Q: What is the target?

A: It is PCu(A)C, a copper chaperone from Neomicrococcus. The binder is a nanobody of 122 residues. Every structure and outcome discussed here is computed, and none is measured.

Q: The target sequence is: MALALSGCSAGSGGTNTQPASNASTSSSSSTSSTAAARLSVKDPWIKAVSSGMTAGFGIISNTTDQPLQVVAASSEVAAEIQLHETTAGSGGTMTMREVDGGFTIPAQGDLVLAPGANHLMFMGVKSALNAGDDITITLTFADGSTFTYTAPVKDFAGANENYEH

The starting nanobody is: EVQLLESGGGEVQPGGSLRLSCAASGFTFSEALLSWYRQAPGKQREWVSTIRSKGSGYYAESVKGRFTISRDNAKNTLYLQMSSLRAEDTAVYYCAKQDVRKPVNGGAFDSWGQGTLVTVKP

This is the structural model for those sequences.
Amino acid sequence: MALALSGCSAGSGGTNTQPASNASTSSSSSTSSTAAARLSVKDPWIKAVSSGMTAGFGIISNTTDQPLQVVAASSEVAAEIQLHETTAGSGGTMTMREVDGGFTIPAQGDLVLAPGANHLMFMGVKSALNAGDDITITLTFADGSTFTYTAPVKDFAGANENYEH
Amino acid sequence: EVQLLESGGGEVQPGGSLRLSCAASGFTFSEALLSWYRQAPGKQREWVSTIRSKGSGYYAESVKGRFTISRDNAKNTLYLQMSSLRAEDTAVYYCAKQDVRKPVNGGAFDSWGQGTLVTVKP
């Protein structure tokens, strides 16, 4: 197909078309979808913010015998979500940094996203996130499968900000 | 427009090696989540490997220790170094890219290459 130009056209015989690939949305196969579909979330929430940056939390439980590696997170309310950890600094201060290897949800275990620990850092939040709003978050795993959940926004003043050490 | 073009496939004997390349354009390559998938005749497409923008790589169990994913951000190219090839590695290999800024109503990867054939002969 010529447009394969994007590709090269017919020469490769395939032109294929393609994008059949889209048809296999979970191109990584049904097995991957099945594993992600067996995850659950407990106590998800996002700190309220007028714009800019905020954090999301919750506990993601995996009852399967296969670990899952979180390699990305996304939501329509933010330009980017980064996978962050918080560690204690000198003098009791806390520092936050992006985790290069992502997060692991262990087989038969939990990924804990909590203040003062691992969390989702929402970047480029365009509009206010007000207490009571529900925000959809999608986690992407290394095998291409995804897990989607909804988290309520909560006021910061009543939130678990007692981790300022 | 996103473009992904795989190359480097071919015929090889068992135990041999090949390096696949995926030339990419139309997006910010250095920030992208990138993967290799493969599809053998009569089978569903299966995940092979993923690399994060920061360079961390992940592998399906069937290829761990034999395949290495890498990226060259200066050349906008994704690679898959395959070694110790086996007959079951025969497949069309595809590279794929996720656009993390798009709505989540699709799968994790929203753009695919046309594929390159790898044949491991007995």

Numbering each chain sequentially, with no antibody scheme, where do they meet?

A: On a patch of target strands and loops. In the binder's CDR2, R52, S56 and Y58 hydrogen-bond to target backbone around V71 and the V99 to G101 loop, while K54 forms a salt bridge with target E98. Binder L33, in CDR1, rests on target V71. Framework residues Y37 and W47, with T50 of CDR2, hold the backbone of target A142 and D143. From CDR3, Q98, V104, A108 and F109 reach target T138, T140 and G144.

Q: Call the best design so far the parent. In the first trial, is T50W likely to strengthen binding?

A: No, it is predicted to weaken it greatly. Binder T50 fits against target A142 and hydrogen-bonds to its backbone. With tryptophan, no reliable binding pose emerges. The ring removes the hydroxyl and is probably too bulky for this spot.

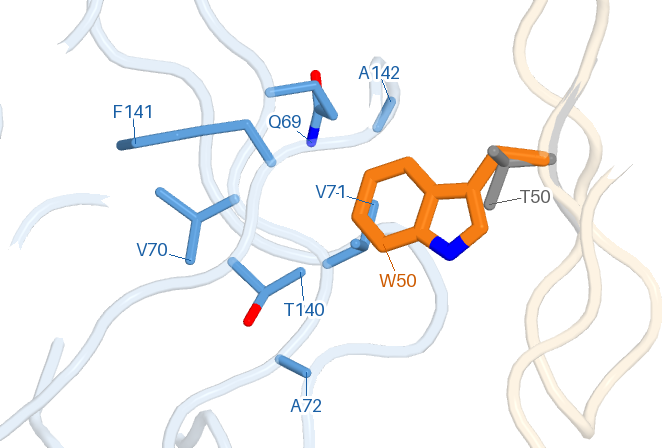
T50W is laid onto the parent's pose near target V71, T140 and A142, with the old side chain gray, the new one orange and the target blue. These views use one predicted model apiece and draw its polar contacts as dashes; a bond that most other predictions lack is treated as absent in the text.

Q: Compare the R52W variant with the parent: which is expected to bind more tightly?

A: The parent, by far. Binder R52 hydrogen-bonds to the backbone of target V71, V99 and D100 and lies against V71 and G101. The variant cannot be placed with confidence. A rigid indole probably cannot reach the carbonyls that arginine's spread of donors serves.

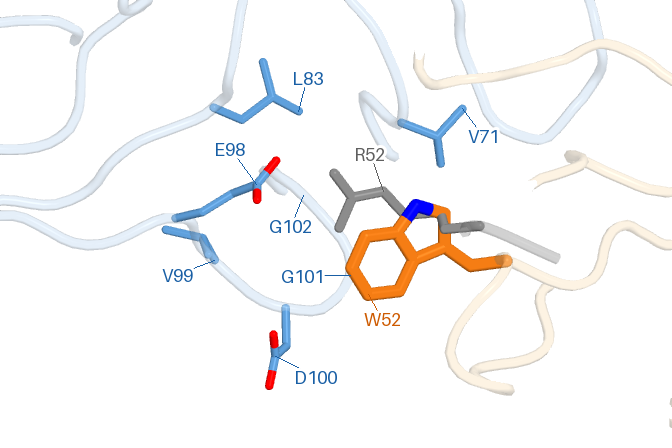
R52W is shown with target V71, V99, D100 and G101.

Q: Is the R52Y variant expected to keep, gain or lose binding?

A: It is likely to lose a great deal. Again the pose is uncertain. Tyrosine offers a hydroxyl, but that seems a poor substitute for a flexible, charged side chain facing the target's backbone.

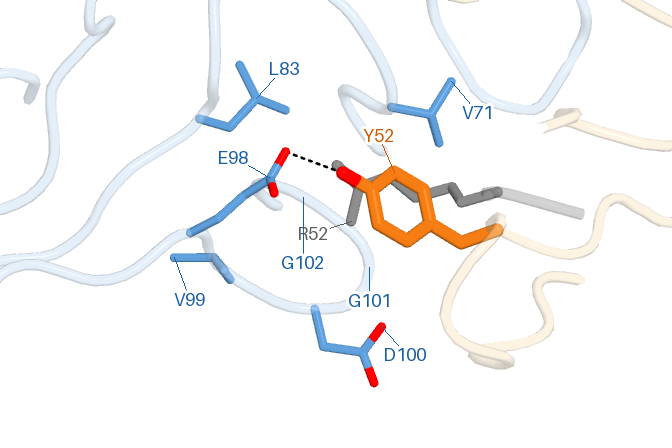
R52Y is shown with target V71, V99, D100 and G101.

Q: Identify the impact of G107N on binding strength.

A: Predicted strength increases, and this variant becomes the parent. In CDR3, G107 has no steady target contact, and N107 only grazes target G144. The pose shifts, however: the backbone of binder G106 now hydrogen-bonds to target T146, and that of binder A108 to target G144. Replacing a flexible glycine may steady the loop so that its neighbours can pair with the target strand.

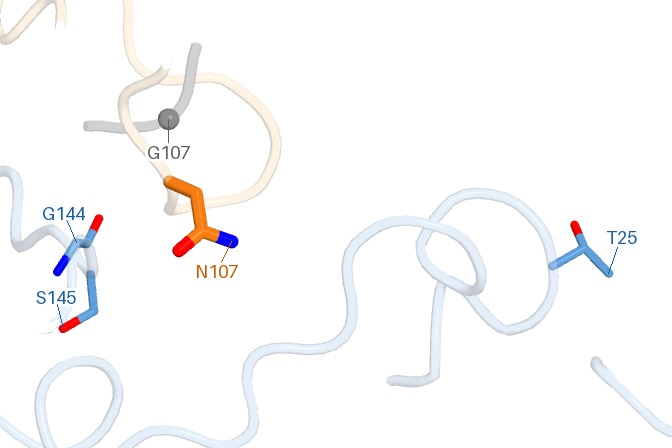
G107N is shown with target T25, G144 and S145.

Q: Pick the word for the G106A variant's binding: stronger or weaker?

A: Weaker, in the prediction. The backbone hydrogen bonds from binder G106 to target T146 disappear, and A106 makes no lasting contact. The added methyl may nudge this stretch of CDR3 out of its pairing geometry.

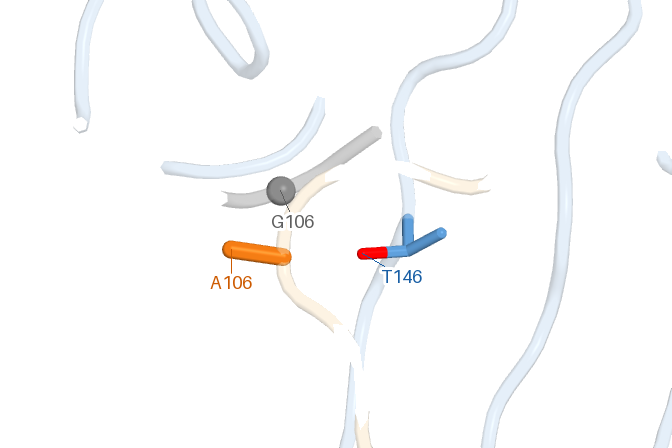
G106A is shown with target T146.

Q: Is Y58R likely to strengthen binding?

A: No, it is expected to weaken it sharply. Binder Y58 lies across target Q69, V71 and A142 and hydrogen-bonds to the backbone of G101. Arginine leaves no dependable pose. This largely nonpolar patch probably suits a flat ring better than a charged chain.

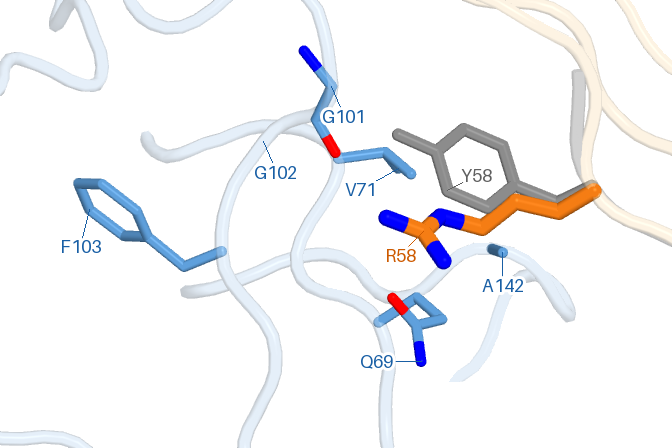
Y58R is laid onto the parent's pose near target Q69, V71, G101 and A142.

Q: Between the Y58K variant and the parent, which binds more tightly?

A: The parent, by a wide predicted margin. The variant adopts a different pose, with binder K58 touching target A79 and hydrogen-bonding to its backbone. That contact does not make up for the change, which again suggests that the ring helps seat the binder.

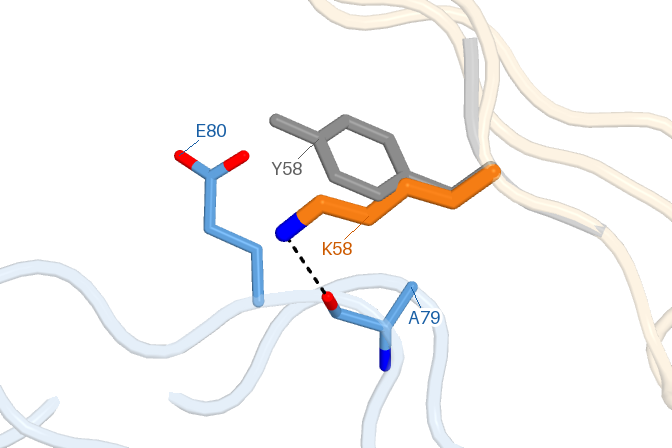
Y58K is shown with target A79 and E80, with the parent laid onto the new pose.

Q: Should the T50S variant keep, gain or lose binding?

A: It is predicted to lose heavily, and its pose cannot be trusted. Serine retains the hydroxyl that could bond to target A142, but lacks threonine's methyl, which may both fill space and orient that hydroxyl. Together with T50W, this points to a narrow size tolerance.

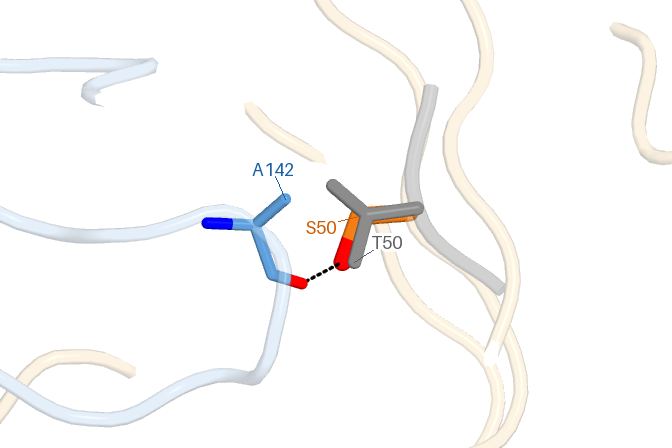
T50S is shown with target A142.

Q: What impact does Q98L have on binding strength?

A: Computed strength increases, and the replacement is carried forward. Binder Q98 hydrogen-bonds to target T140 in the starting design, but hardly reaches it in the parent. L98 itself just brushes target G144. The pose shifts, and binder R101 gains hydrogen bonds to the backbone of target S75 and A78, so leucine may act by repositioning CDR3.

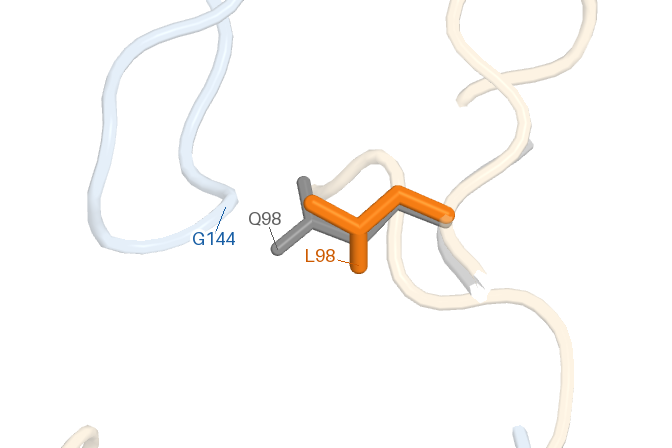
Q98L is shown with target G144, with the parent laid onto the new pose.

Q: Is binding stronger or weaker with S53K+Y58F?

A: It is modelled as stronger, and both replacements join the parent. In CDR2, S53 has no steady contact, whereas K53 forms a salt bridge with target E80. Binder F58 gives up the hydrogen bond to target G101 but rests against it, as well as Q69, V71 and A142. The pose also shifts. Charge pairing and ring packing are both plausible contributors, and this trial cannot separate them.

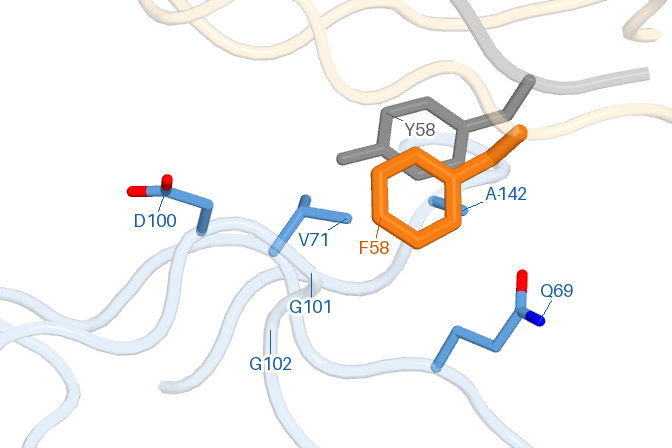
Y58F is shown with target Q69, V71, G101 and A142.

Q: Is F109V likely to strengthen binding?

A: Yes, that is the prediction, and V109 is kept. Binder F109 touches target G144 in the starting design, but has no steady contact in the parent, and neither does valine. The contacts do not explain this gain.

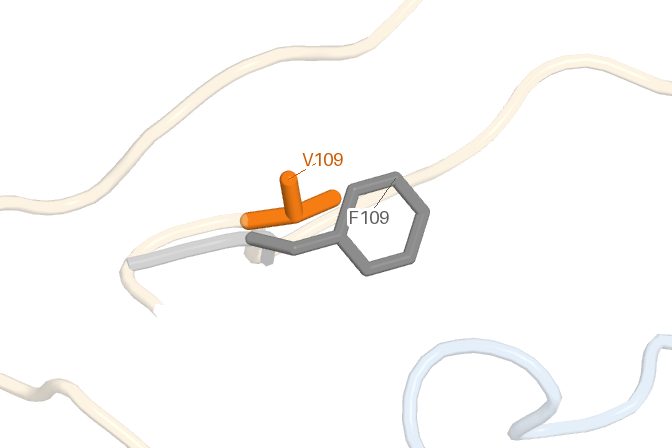
F109V is shown with the parent laid onto the new pose and no target residue close enough to draw.

Q: Compare the A108N variant with the parent: which should bind more tightly?

A: The parent is predicted to. Binder N108 keeps the backbone pairing with target G144, adds a hydrogen bond to T140 and presses against T140 and T146. But binder P103 loses its packing against target T146. The larger side chain may displace part of its own loop, costing more than the new contacts return.

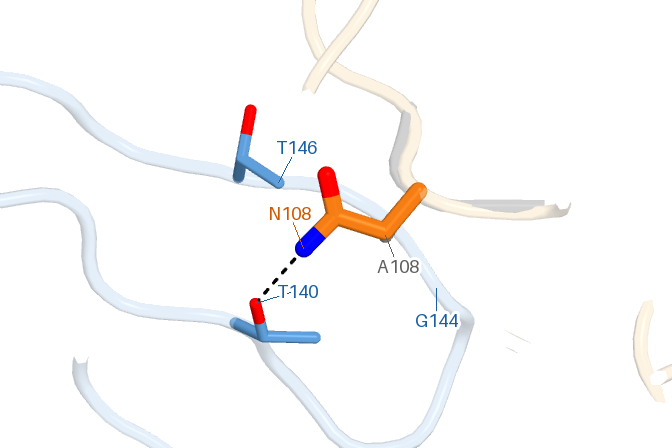
A108N is shown with target T140, G144 and T146.

Q: Is the V104I variant expected to keep, gain or lose binding?

A: It is expected to keep about the same binding, so the parent stays. Binder V104 no longer has its starting contact with target T138, and isoleucine finds no steady partner either. The extra carbon apparently has little to act on.

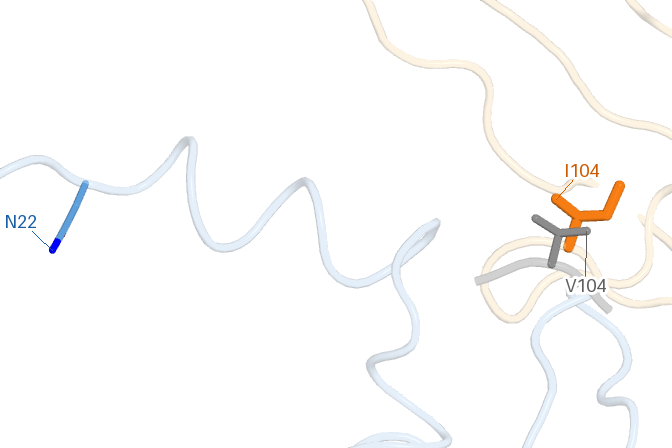
V104I is shown with target N22.

Q: Identify the impact of R52F on binding strength.

A: Predicted strength decreases. Binder F52 sits against target V71, G101 and G102, but its ring cannot donate arginine's hydrogen bonds. The losses spread through CDR2: K53 and K54 lose their salt bridges to target E80 and E98, and S56 its bond to target D100. Arginine probably helps hold this whole binder loop in place.

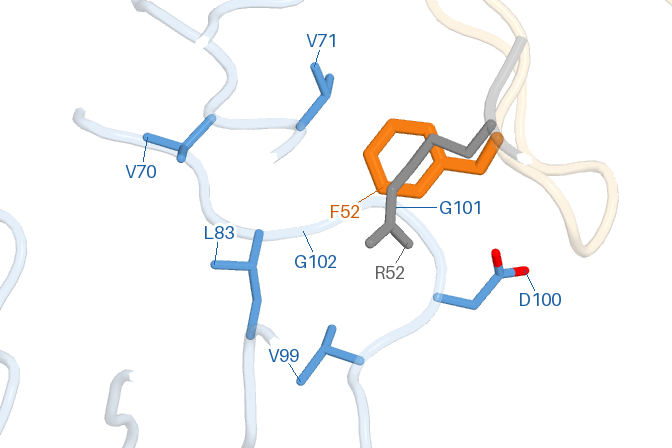
R52F is shown with target V71, D100, G101 and G102.

Q: Pick the word for binding with R52F+G106H: stronger or weaker?

A: Weaker, as modelled. Binder F52 touches target V71 and G101 without arginine's hydrogen bonds, and binder S56 again loses its bond to target D100. Binder H106 keeps the backbone bonds to target T146 and adds contact with target T31, so that pairing does not strictly need glycine. R52F alone is unfavorable and could account for the result, leaving histidine's own effect unclear.

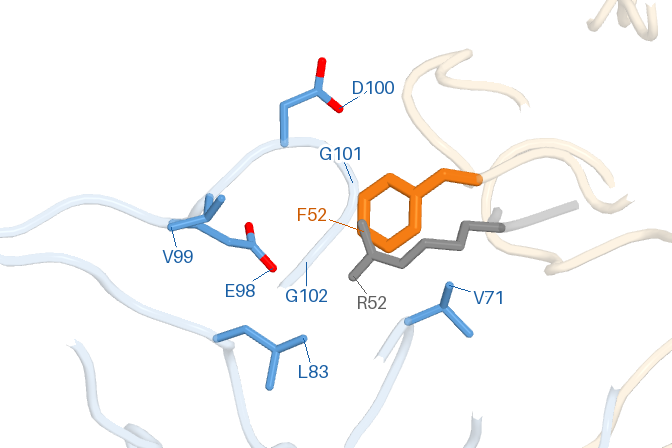
R52F, within R52F+G106H, is shown with target V71, V99, D100 and G101.

Q: Is N107K likely to strengthen binding?

A: No, it is predicted to be about neutral, and N107 stays. The asparagine skims target D143 through T146, while lysine skims G144 and T146. That such different side chains perform alike fits the idea that this position mainly shapes the binder's loop.

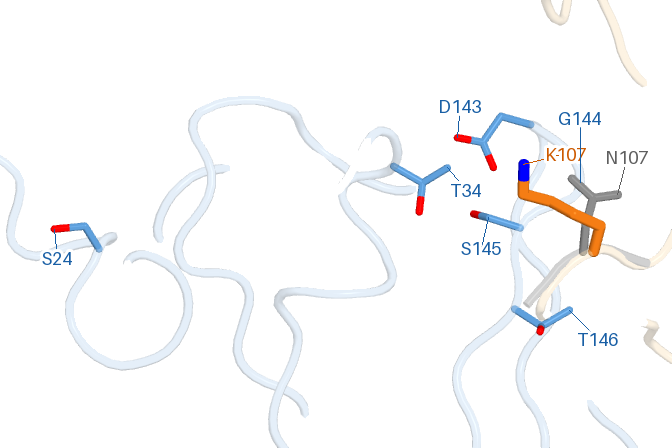
N107K is shown with target D143, G144, S145 and T146.

Q: Which design ranks highest overall?

A: The one carrying S53K+Y58F+Q98L+G107N+F109V. It is predicted to bind far better than the start, with a confidently modelled interface.

Its sequence is: EVQLLESGGGEVQPGGSLRLSCAASGFTFSEALLSWYRQAPGKQREWVSTIRKKGSGFYAESVKGRFTISRDNAKNTLYLQMSSLRAEDTAVYYCAKLDVRKPVNGNAVDSWGQGTLVTVKP

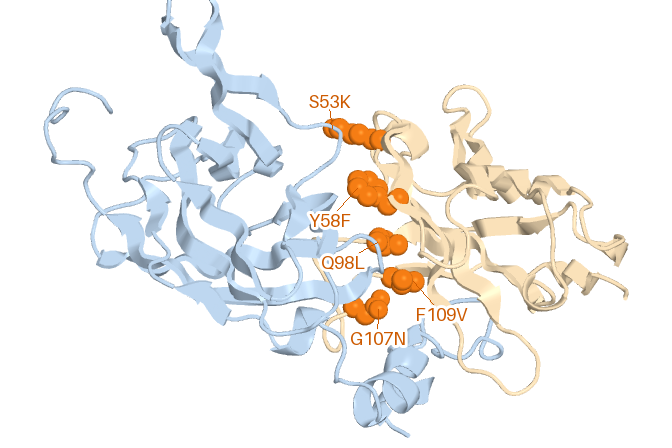
The whole final complex is shown with the target pale blue, the binder pale orange and the side chains that differ from the start as orange spheres.

Q: What does this target want from a binder?

A: The predictions favor hydrogen bonds to its exposed backbone, arranged around close packing on target V71 and A142. In the binder's CDR2, that means threonine at 50, arginine at 52 and an aromatic ring at 58, supported by L33, Y37, W47 and S56. Lysines at 53 and 54 complement target E80 and E98, although K53 is favored only as tested, together with F58.

In CDR3, they favor a loop that pairs the backbone of binder G106 and A108 with target T146 and G144, rests binder P103 on target T146, and brings binder R101 to the backbone of target S75, A78 and A79. Leucine at 98, asparagine or lysine at 107 and valine at 109 suit the binder despite little direct contact.

They disfavor aromatics at binder position 52, arginine or lysine at 58, tryptophan or serine at 50, alanine at 106 and asparagine at 108. A new contact has to be weighed against what the neighbouring residues lose.